The target is a DUF1493 domain-containing protein from Burkholderiaceae, possibly just one domain of it. The site centers on a loop near its N-terminus, flanked by helices and residues from the C-terminal end.

Target sequence: MDKLWPEVEAFVRKEAGVSARKLITPLTSLEDDLDITGDDAGEFMVRFFEHFRIEVGDYDFNRYFLTEGSGVALLFTMFSKKRRESLKRVPLTVGMLVNAVRLKRWDSSQIELLHDT

The starting binder is a nanobody: QVQLVEYGGGSVQAGGYLRLSCVASGSSLSLYVVGWYRQAPGKERELVASILSSGRAAYADSVKGRFTISRDNAKNTVYLQMNSLKPEDTAVYYCAADLRSKDSEAYWGQGTQVTVSS

Predicted complex (target, then binder):
């Protein structure tokens, strides 16, 4: 964590285009806090995997980022409580990115278990 | 617009404890992410702990299990409880606060010295 943090923070700051004076912590959410969404999120993650040489593993874009998608699918979600709960996205935090760098492979169960620590 | 002042630094023997306070004025911290950072002489500043408005916290590996960050929004204050202190924890400790918005930037306190003697 301590040696990896500066490298991952620098990557996030550069790719998201945020000020050097903005506070980035392991709890910072890529989508909610840095507005990394849609095509930008796709490009961000591709560059992330390439830069840190991380195996893609079980990475699933739709688990972490909202898809610009069909209005029909969105409306269906609004009317189905069970569907909405099953479609809740997991916030992807900078701490989870550090976990992925440490593991060298995207293993969502391990990465997400560590996002509180 | 937000002013941050750290209190509670000082000298303590290894194995001791200190509690730092980050007291805010000018605006409420209730919507801010707050972090504690430290910088030892000749070293880069490092993040020690951070806390969301919800109370969810994260810690550097070097302090996990020994340090606890907490917030008291009624007192507009964020704390860092430092237990089992080691000489390696000697540094100037700073608090920083930022909103959860891409366009916002951090406010920083002036820092407080923590010295841990062996």
């Amino acid at each position: 964590m301590d040696k990896l943090w500066p490298e991952v923070e620098a990557f996030v700051r550069k790719e998201a285009g945020v000020s050097a004076r903005k506070l980035i912590t392991p709890l910072t959410s890529l989508e909610d806090d840095l507005d990394i969404t849609g095509d930008d999120a796709g490009e961000f993650m591709v560059r992330f995997f390439e830069h840190f040489r991380i195996e893609v593993g079980d990475y699933d874009f739709n688990r972490y980022f909202l898809t610009e998608g069909s209005g029909v699918a969105l409306l269906f979600t609004m009317f189905s409580k069970k569907r909405r709960e099953s479609l809740k996205r997991v916030p992807l935090t900078v701490g989870m990115l550090v976990n992925a760098v440490r593991l060298k492979r995207w293993d969502s169960s391990q990465i997400e278990l560590l996002h509180d620590t | 617009q937000v002013q941050l002042v750290e209190y509670g630094g000082g000298s303590v023997q290894a194995g001791g404890y200190l509690r730092l306070s980050c007291v805010a004025s000018g605006s409420s911290l209730s919507l801010y992410v707050v972090g504690w950072y430290r910088q030892a002489p000749g070293k880069e500043r490092e993040l020690v702990a951070s806390i969301l408005s919800s109370g969810r916290a994260a810690y550097a590996d070097s302090v996990k299990g020994r340090f606890t960050i907490s917030r008291d929004n009624a007192k507009n204050t964020v704390y860092l409880q430092m237990n089992s202190l080691k000489p390696e924890d000697t540094a100037v400790y700073y608090c920083a606060a930022d909103l959860r918005s891409k366009d916002s930037e951090a406010y920083w306190g002036q820092g407080t010295q923590v010295t841990v003697s062996s």

Numbering runs sequentially along each chain rather than by an antibody scheme. All structures and outcomes here are computed, so each statement about binding is a prediction from a modeled interface, not a measurement.

The target's loop presents charged R21 and K22, then the more hydrophobic L23, T25, P26 and L27, with acidic D33, D35 and D116 around it. The nanobody meets this surface with CDR3, CDR2 and some framework residues. Each round changes the template, meaning the best binder so far, and is compared with it.

Round 1 is R56->G/A58->Y/S104->M, and the edited binder is predicted to bind far less strongly. In the template, R56 of CDR2 lies against the target's L27, hydrogen-bonds to the H115 backbone and forms a salt bridge with D116. The binder's A58 sits against target P26 and L27, and its S104 hydrogen-bonds to target K22. The variant has no reliable pose. Lost polar bonds and crowding by tyrosine are both plausible causes.

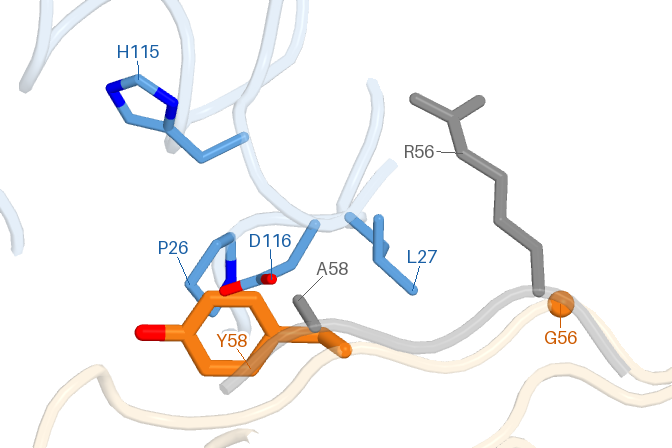
A58->Y and R56->G near target P26, L27, H115 and D116, with old side chains gray, new ones orange and target residues blue. In every panel, a dashed line is a polar contact in that particular model; the text goes by what most predictions agree on, which may be fewer bonds.

Round 2 introduces R56->W/K102->W/A106->S, giving a severely compromised predicted affinity. The template's K102, in CDR3, rests against target V18, L34 and D35, while its A106 pairs backbones with target R21 and touches L23. No dependable complex emerges. The tryptophans remove positive charge beside target aspartates and add bulk, which may be the trouble, though no change is tested alone.

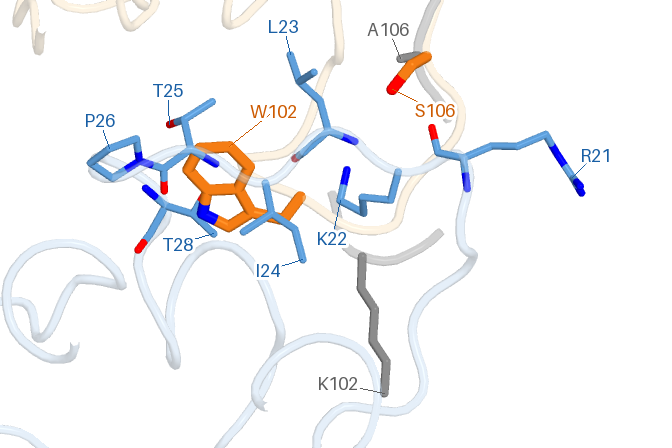
K102->W and A106->S overlaid on the template's pose, with target R21 through P26 and T28.

Round 3 makes R56->S/E105->K, and modeled recognition of the target deteriorates sharply. The template's E105 hydrogen-bonds to target S19 and forms a salt bridge with R21. Lysine would put like charges together there, and serine at binder position 56 cannot replace the bridge to D116. Either could explain why the variant finds no convincing placement.

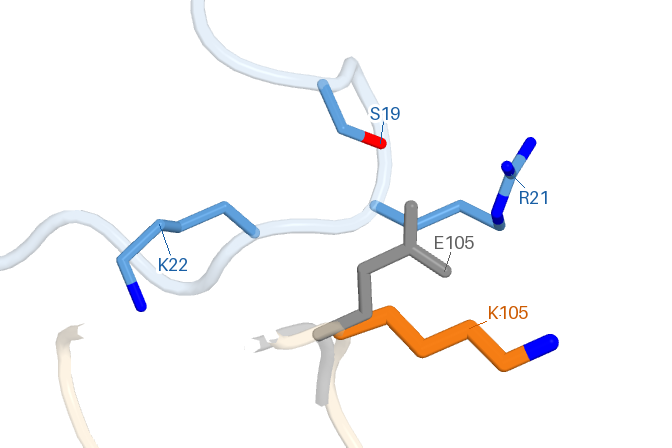
E105->K overlaid on the template's pose, with target S19, R21 and K22.

Round 4 brings G35->W, and the binder is now expected to bind much less readily. Its G35, in CDR1, only grazes the target's L23. That might look like room to fill, but the complex can no longer be modeled with confidence. An indole probably does not fit the space where L23 sits.

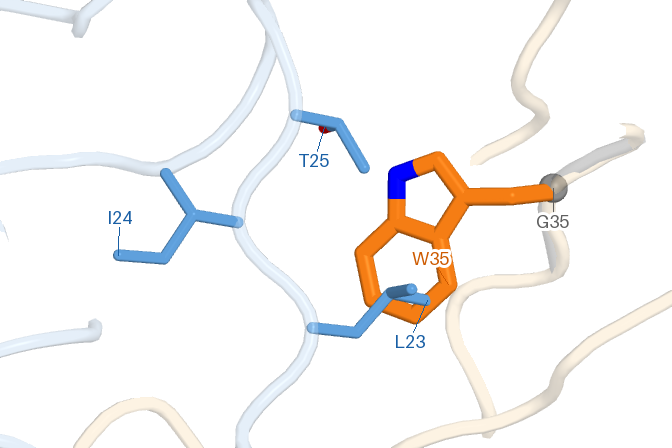
G35->W overlaid on the template's pose, with target L23, I24 and T25.

In round 5, with D98->N, the binder is predicted to rank alongside the template. Its D98, in CDR3, forms a salt bridge with target K22, touches L23 and hydrogen-bonds to the L23 backbone. Asparagine gives up the bridge but keeps that hydrogen bond and lies against both residues. Binder A96 and W108 also gain contact with L23. Size and hydrogen bonding seem to matter more here than charge. The template keeps D98.

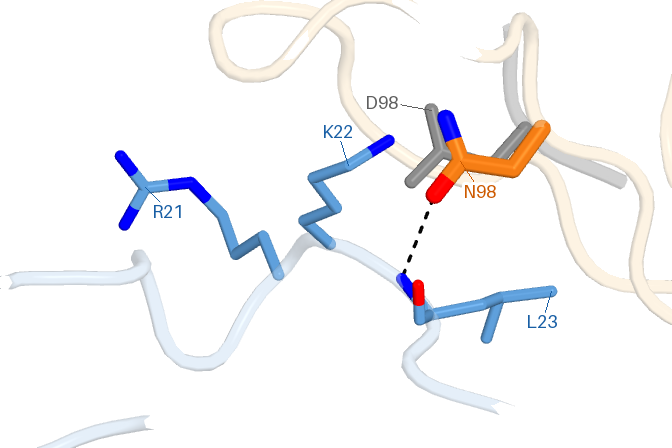
D98->N beside target R21, K22 and L23.

In round 6, what A96->V/K102->R does to computed binding is improve it. The binder's A96 only skims target L23, whereas valine makes proper hydrophobic contact. Arginine keeps the lysine's contacts with target V18, L34 and D35 and its backbone bond to D33. It also adds hydrogen bonds to the backbones of A16, G17 and L34, a job well suited to a guanidinium group.

Elsewhere, binder V33 gains contact with L23 as A106 loses it, and binder L47 moves off target W5 and P26. Either change could supply the gain, and both enter the template.

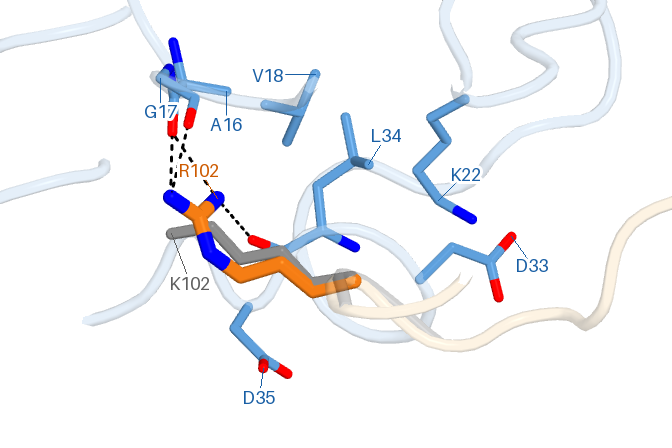
K102->R among target A16, G17, V18, K22, D33, L34 and D35.

Round 7 is D98->H/E105->R, and this binder is predicted to bind far less strongly. It also docks differently. H98 lies against target A73, L75 and F76 and bonds to the L75 backbone, while R105 meets target D39. Losing both acids that face the target's R21 and K22, and turning one into a positive charge, plausibly disfavors the original site.

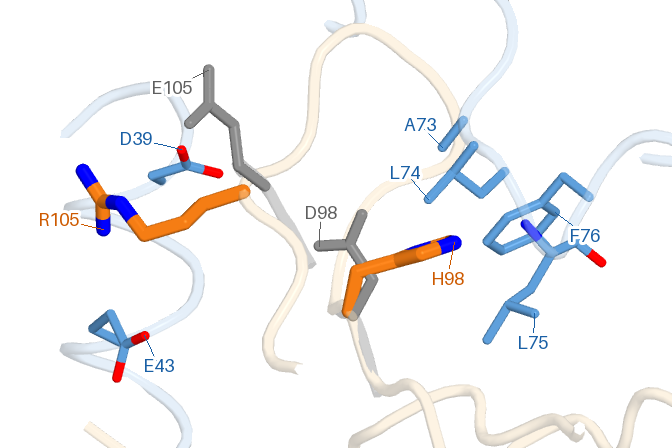
D98->H and E105->R with the two designs superposed, near target D39, E43 and A73 through F76.

Round 8 introduces R100->P/S104->R, and predicted affinity is badly compromised. The template's R100 lies against target D33 and forms a salt bridge with it, and its S104 bonds to target K22. No trustworthy pose remains. Proline removes the bridge and constrains the CDR3 backbone, while the new arginine brings positive charge near K22, so both are suspects.

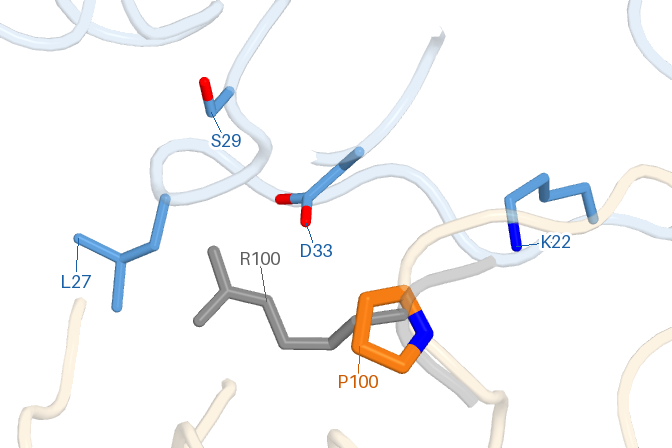
R100->P overlaid on the template's pose, with target K22, L27, S29 and D33.

Round 9 makes S101->K, and modeled recognition improves. Serine and lysine alike hydrogen-bond to the target's K22 through their backbone, so the contacts do not explain the gain. A longer-range attraction to acidic target residues such as D33 is possible, but only a guess. K101 joins the template.

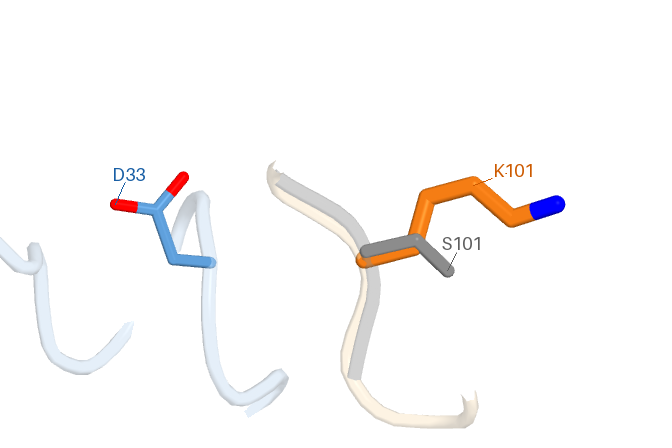
S101->K near target D33.

Round 10 brings V33->F/A58->F, and the binder is now expected to bind much less readily. In CDR1, V33 touches the target's L23, whereas F33 lies against T25, L27 and T28 instead. F58 contacts target P26 and L27 just as alanine does. Meanwhile, binder R102 loses its hydrogen bond to the target's L34 backbone, and binder S104 loses its backbone bond to K22. The added rings may shift the fit enough to loosen CDR3.

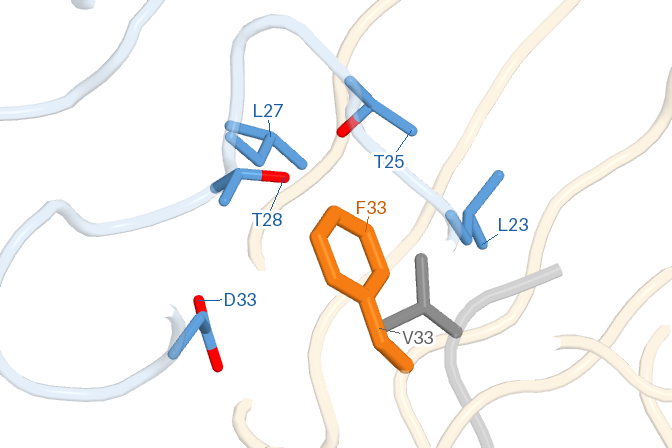
V33->F near target L23, T25, L27, T28 and D33.

In round 11, with E105->T, the binder is predicted to rank about level with the template. Threonine still touches the target's R21, but loses the salt bridge and the hydrogen bond to S19. Those interactions therefore appear dispensable, perhaps because water competes for them. The template retains E105.

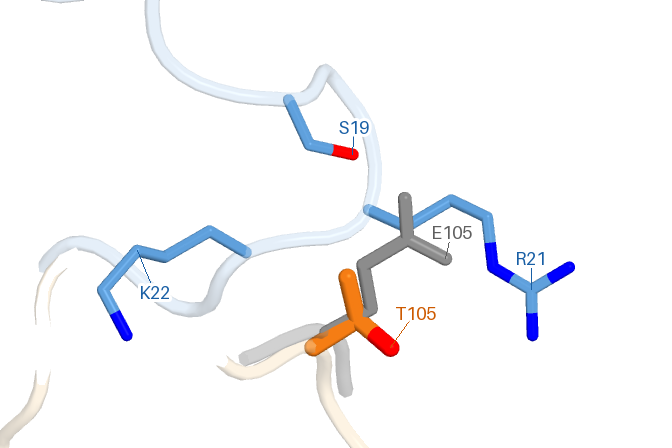
E105->T beside target S19, R21 and K22.

In round 12, V96->N/E105->Y reduces computed binding drastically. Asparagine puts a polar amide where the binder's valine meets target L23, and tyrosine puts a large ring where glutamate meets S19 and R21. The variant cannot be placed reliably. Since threonine is tolerated at 105, the lost salt bridge alone is an unlikely cause. Polarity at 96 or bulk at 105 fits better.

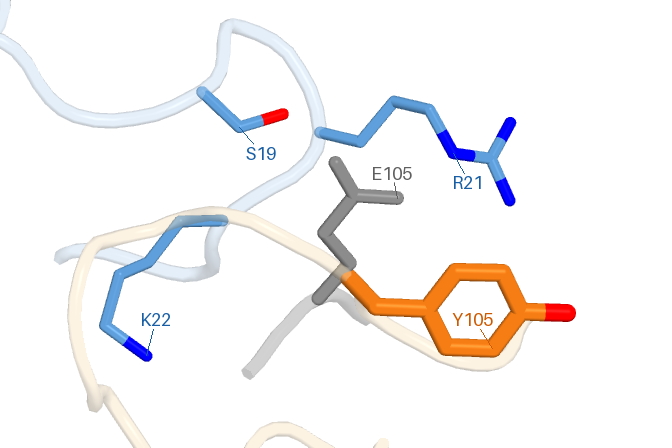
E105->Y overlaid on the template's pose, with target S19, R21 and K22.

Round 13 is D98->F, and the edited binder is predicted to bind far less strongly. Phenylalanine can make neither aspartate's salt bridge to target K22 nor its side-chain hydrogen bond to the L23 backbone, and no credible complex forms. Asparagine does without the bridge, so the missing hydrogen bond or the ring's size is the likelier problem.

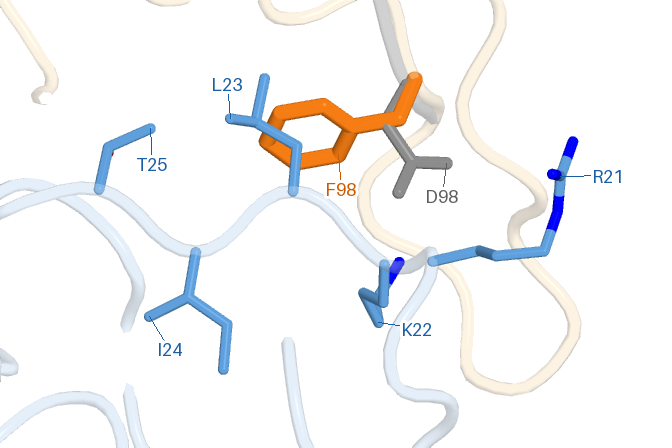
D98->F overlaid on the template's pose, with target R21 through T25.

Round 14 introduces R100->H, giving a greatly compromised predicted affinity. Histidine is shorter than arginine and mostly uncharged at neutral pH, so it is a poor substitute in the salt bridge with target D33. The pose becomes uncertain with this change alone, which suggests that the binder needs the arginine's reach and charge.

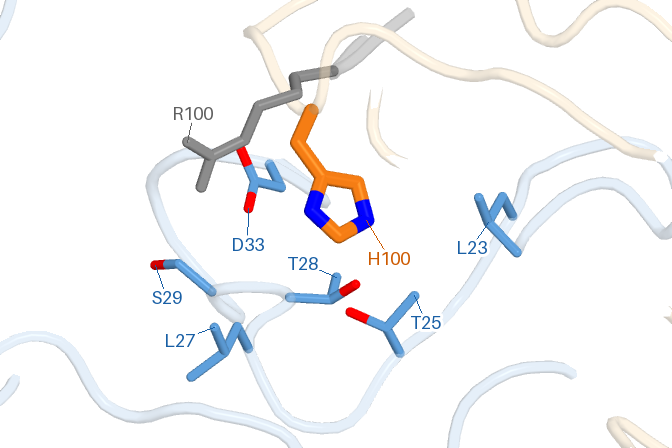
R100->H near target L23, T25, L27, T28, S29 and D33.

Round 15 makes I51->V/S53->G/S54->T, and modeled recognition improves. None of these CDR2 residues has steady target contact beforehand, and afterward only V51 brushes the target's L27. Some contacts even disappear: binder V33 with L23, the binder's L99 backbone with K22, and binder R102 with the target's G17 backbone. The contacts leave the gain unexplained, though CDR2 may adopt a more suitable shape. All three changes go into the template.

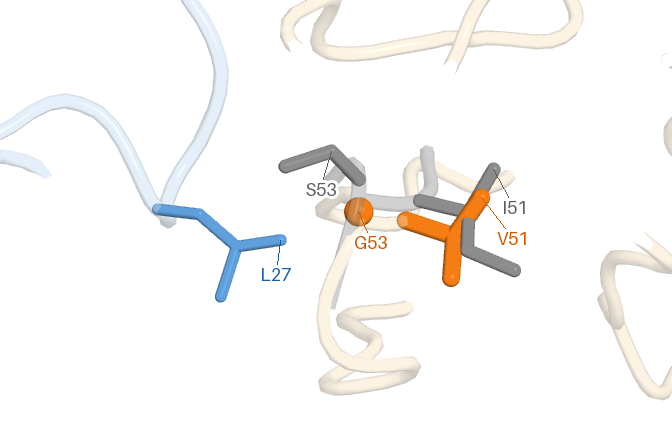
I51->V and S53->G near target L27.

Round 16 brings R56->N/R102->D, and the binder is now expected to bind much less readily. The template's R56 lies against target L27 and H115, bonds to H115 and pairs with D116, a bridge that neutral asparagine cannot make. At binder position 102, aspartate cannot mimic arginine's hydrogen bonds to the target's A16 and L34 backbones, and it brings negative charge toward D33 and D35. Either could account for the lack of a well-defined pose.

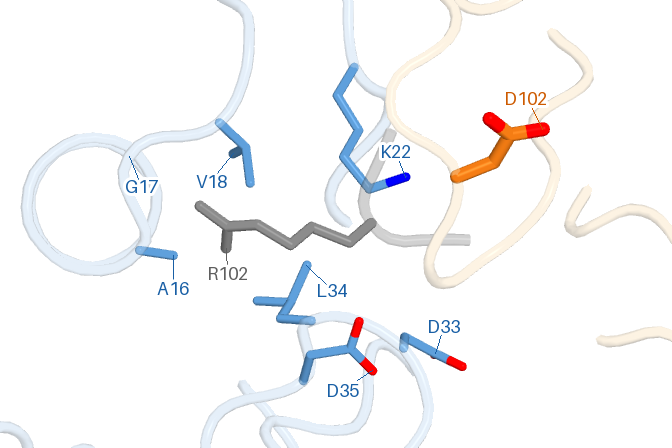
R102->D overlaid on the template's pose, with target A16, G17, V18, K22, D33, L34 and D35.

In round 17, with R56->N/A57->E/A58->M, the binder is predicted to rank far below the template. The bridge to target D116 is again removed. The binder's A57, which lightly touches target L27 and T117, becomes an acid near the acidic C-terminal end, and methionine needs more room than alanine against P26 and L27. The model settles on no clear pose, and the three effects cannot be separated.

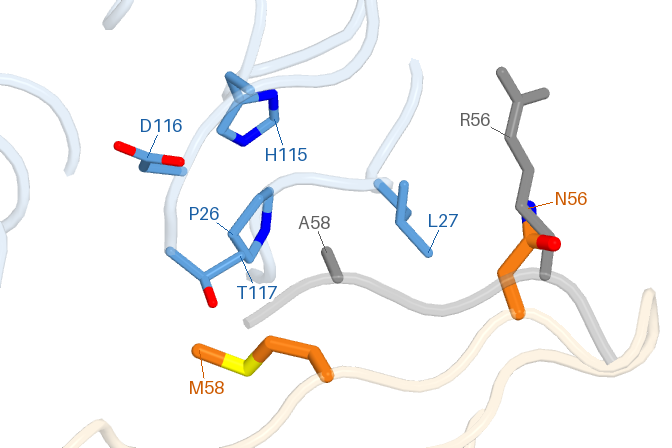
A58->M and R56->N near target P26, L27, H115, D116 and T117.

In round 18, D98->F on the updated template reduces computed binding drastically. The binder's aspartate still engages target K22 and the L23 backbone, and phenylalanine again leaves no reliable complex. The reworked CDR2 apparently does not compensate.

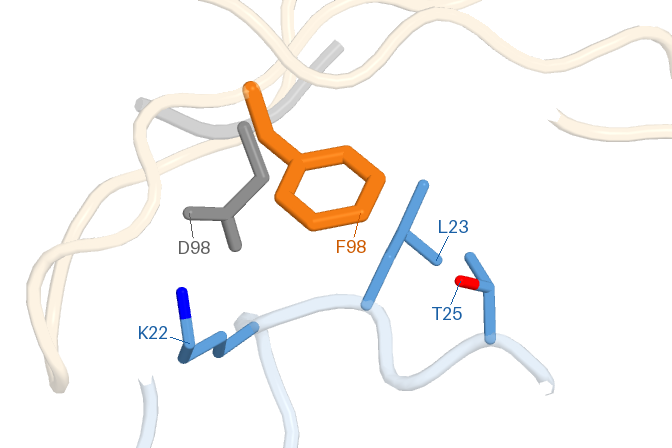
D98->F near target K22, L23 and T25.

The best design overall is the one from round 15, carrying I51->V/S53->G/S54->T/A96->V/S101->K/K102->R. It is predicted to bind far better than the starting nanobody, with a confidently modeled interface.

Final sequence: QVQLVEYGGGSVQAGGYLRLSCVASGSSLSLYVVGWYRQAPGKERELVASVLGTGRAAYADSVKGRFTISRDNAKNTVYLQMNSLKPEDTAVYYCVADLRKRDSEAYWGQGTQVTVSS

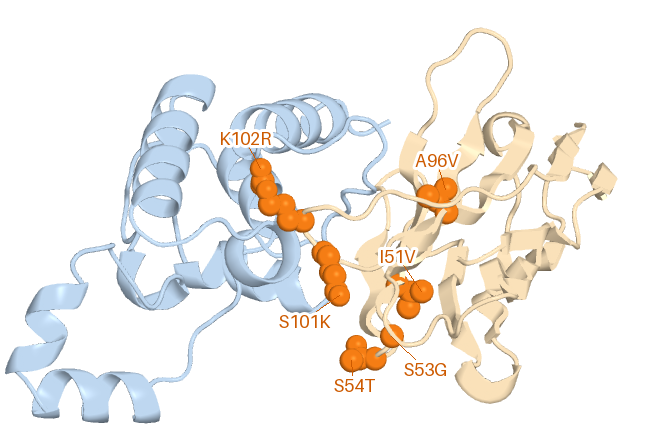
The whole final complex, with the target pale blue, the binder pale orange and side chains that differ from the start as orange spheres.

For this target, the predictions favor modest hydrophobic side chains along the loop, with positive charge facing the acids around it. Binder Y37 and V96 cover target L23, L47 and S50 meet T25, and L52 and A58 lie against L27. In CDR3, the preference is for arginine at 100 to pair with target D33, lysine over serine at 101, and a small hydrogen-bonding residue, aspartate or asparagine, at 98. Arginine at 102, bonding to the target's backbone, is favored together with V96, as is the V51/G53/T54 set in CDR2.

Binder R56, paired with target D116, looks worth keeping: every variant lacking it scores far worse, though it is never changed alone. Position 105 accepts glutamate or threonine. The clearest things to avoid in the binder are tryptophan at 35, phenylalanine at 98 and histidine at 100. On weaker evidence from combined changes, the predictions also disfavor bulk at 33 and 58, an acid at 102, and positive charge at 104 or 105, facing the target's R21 and K22.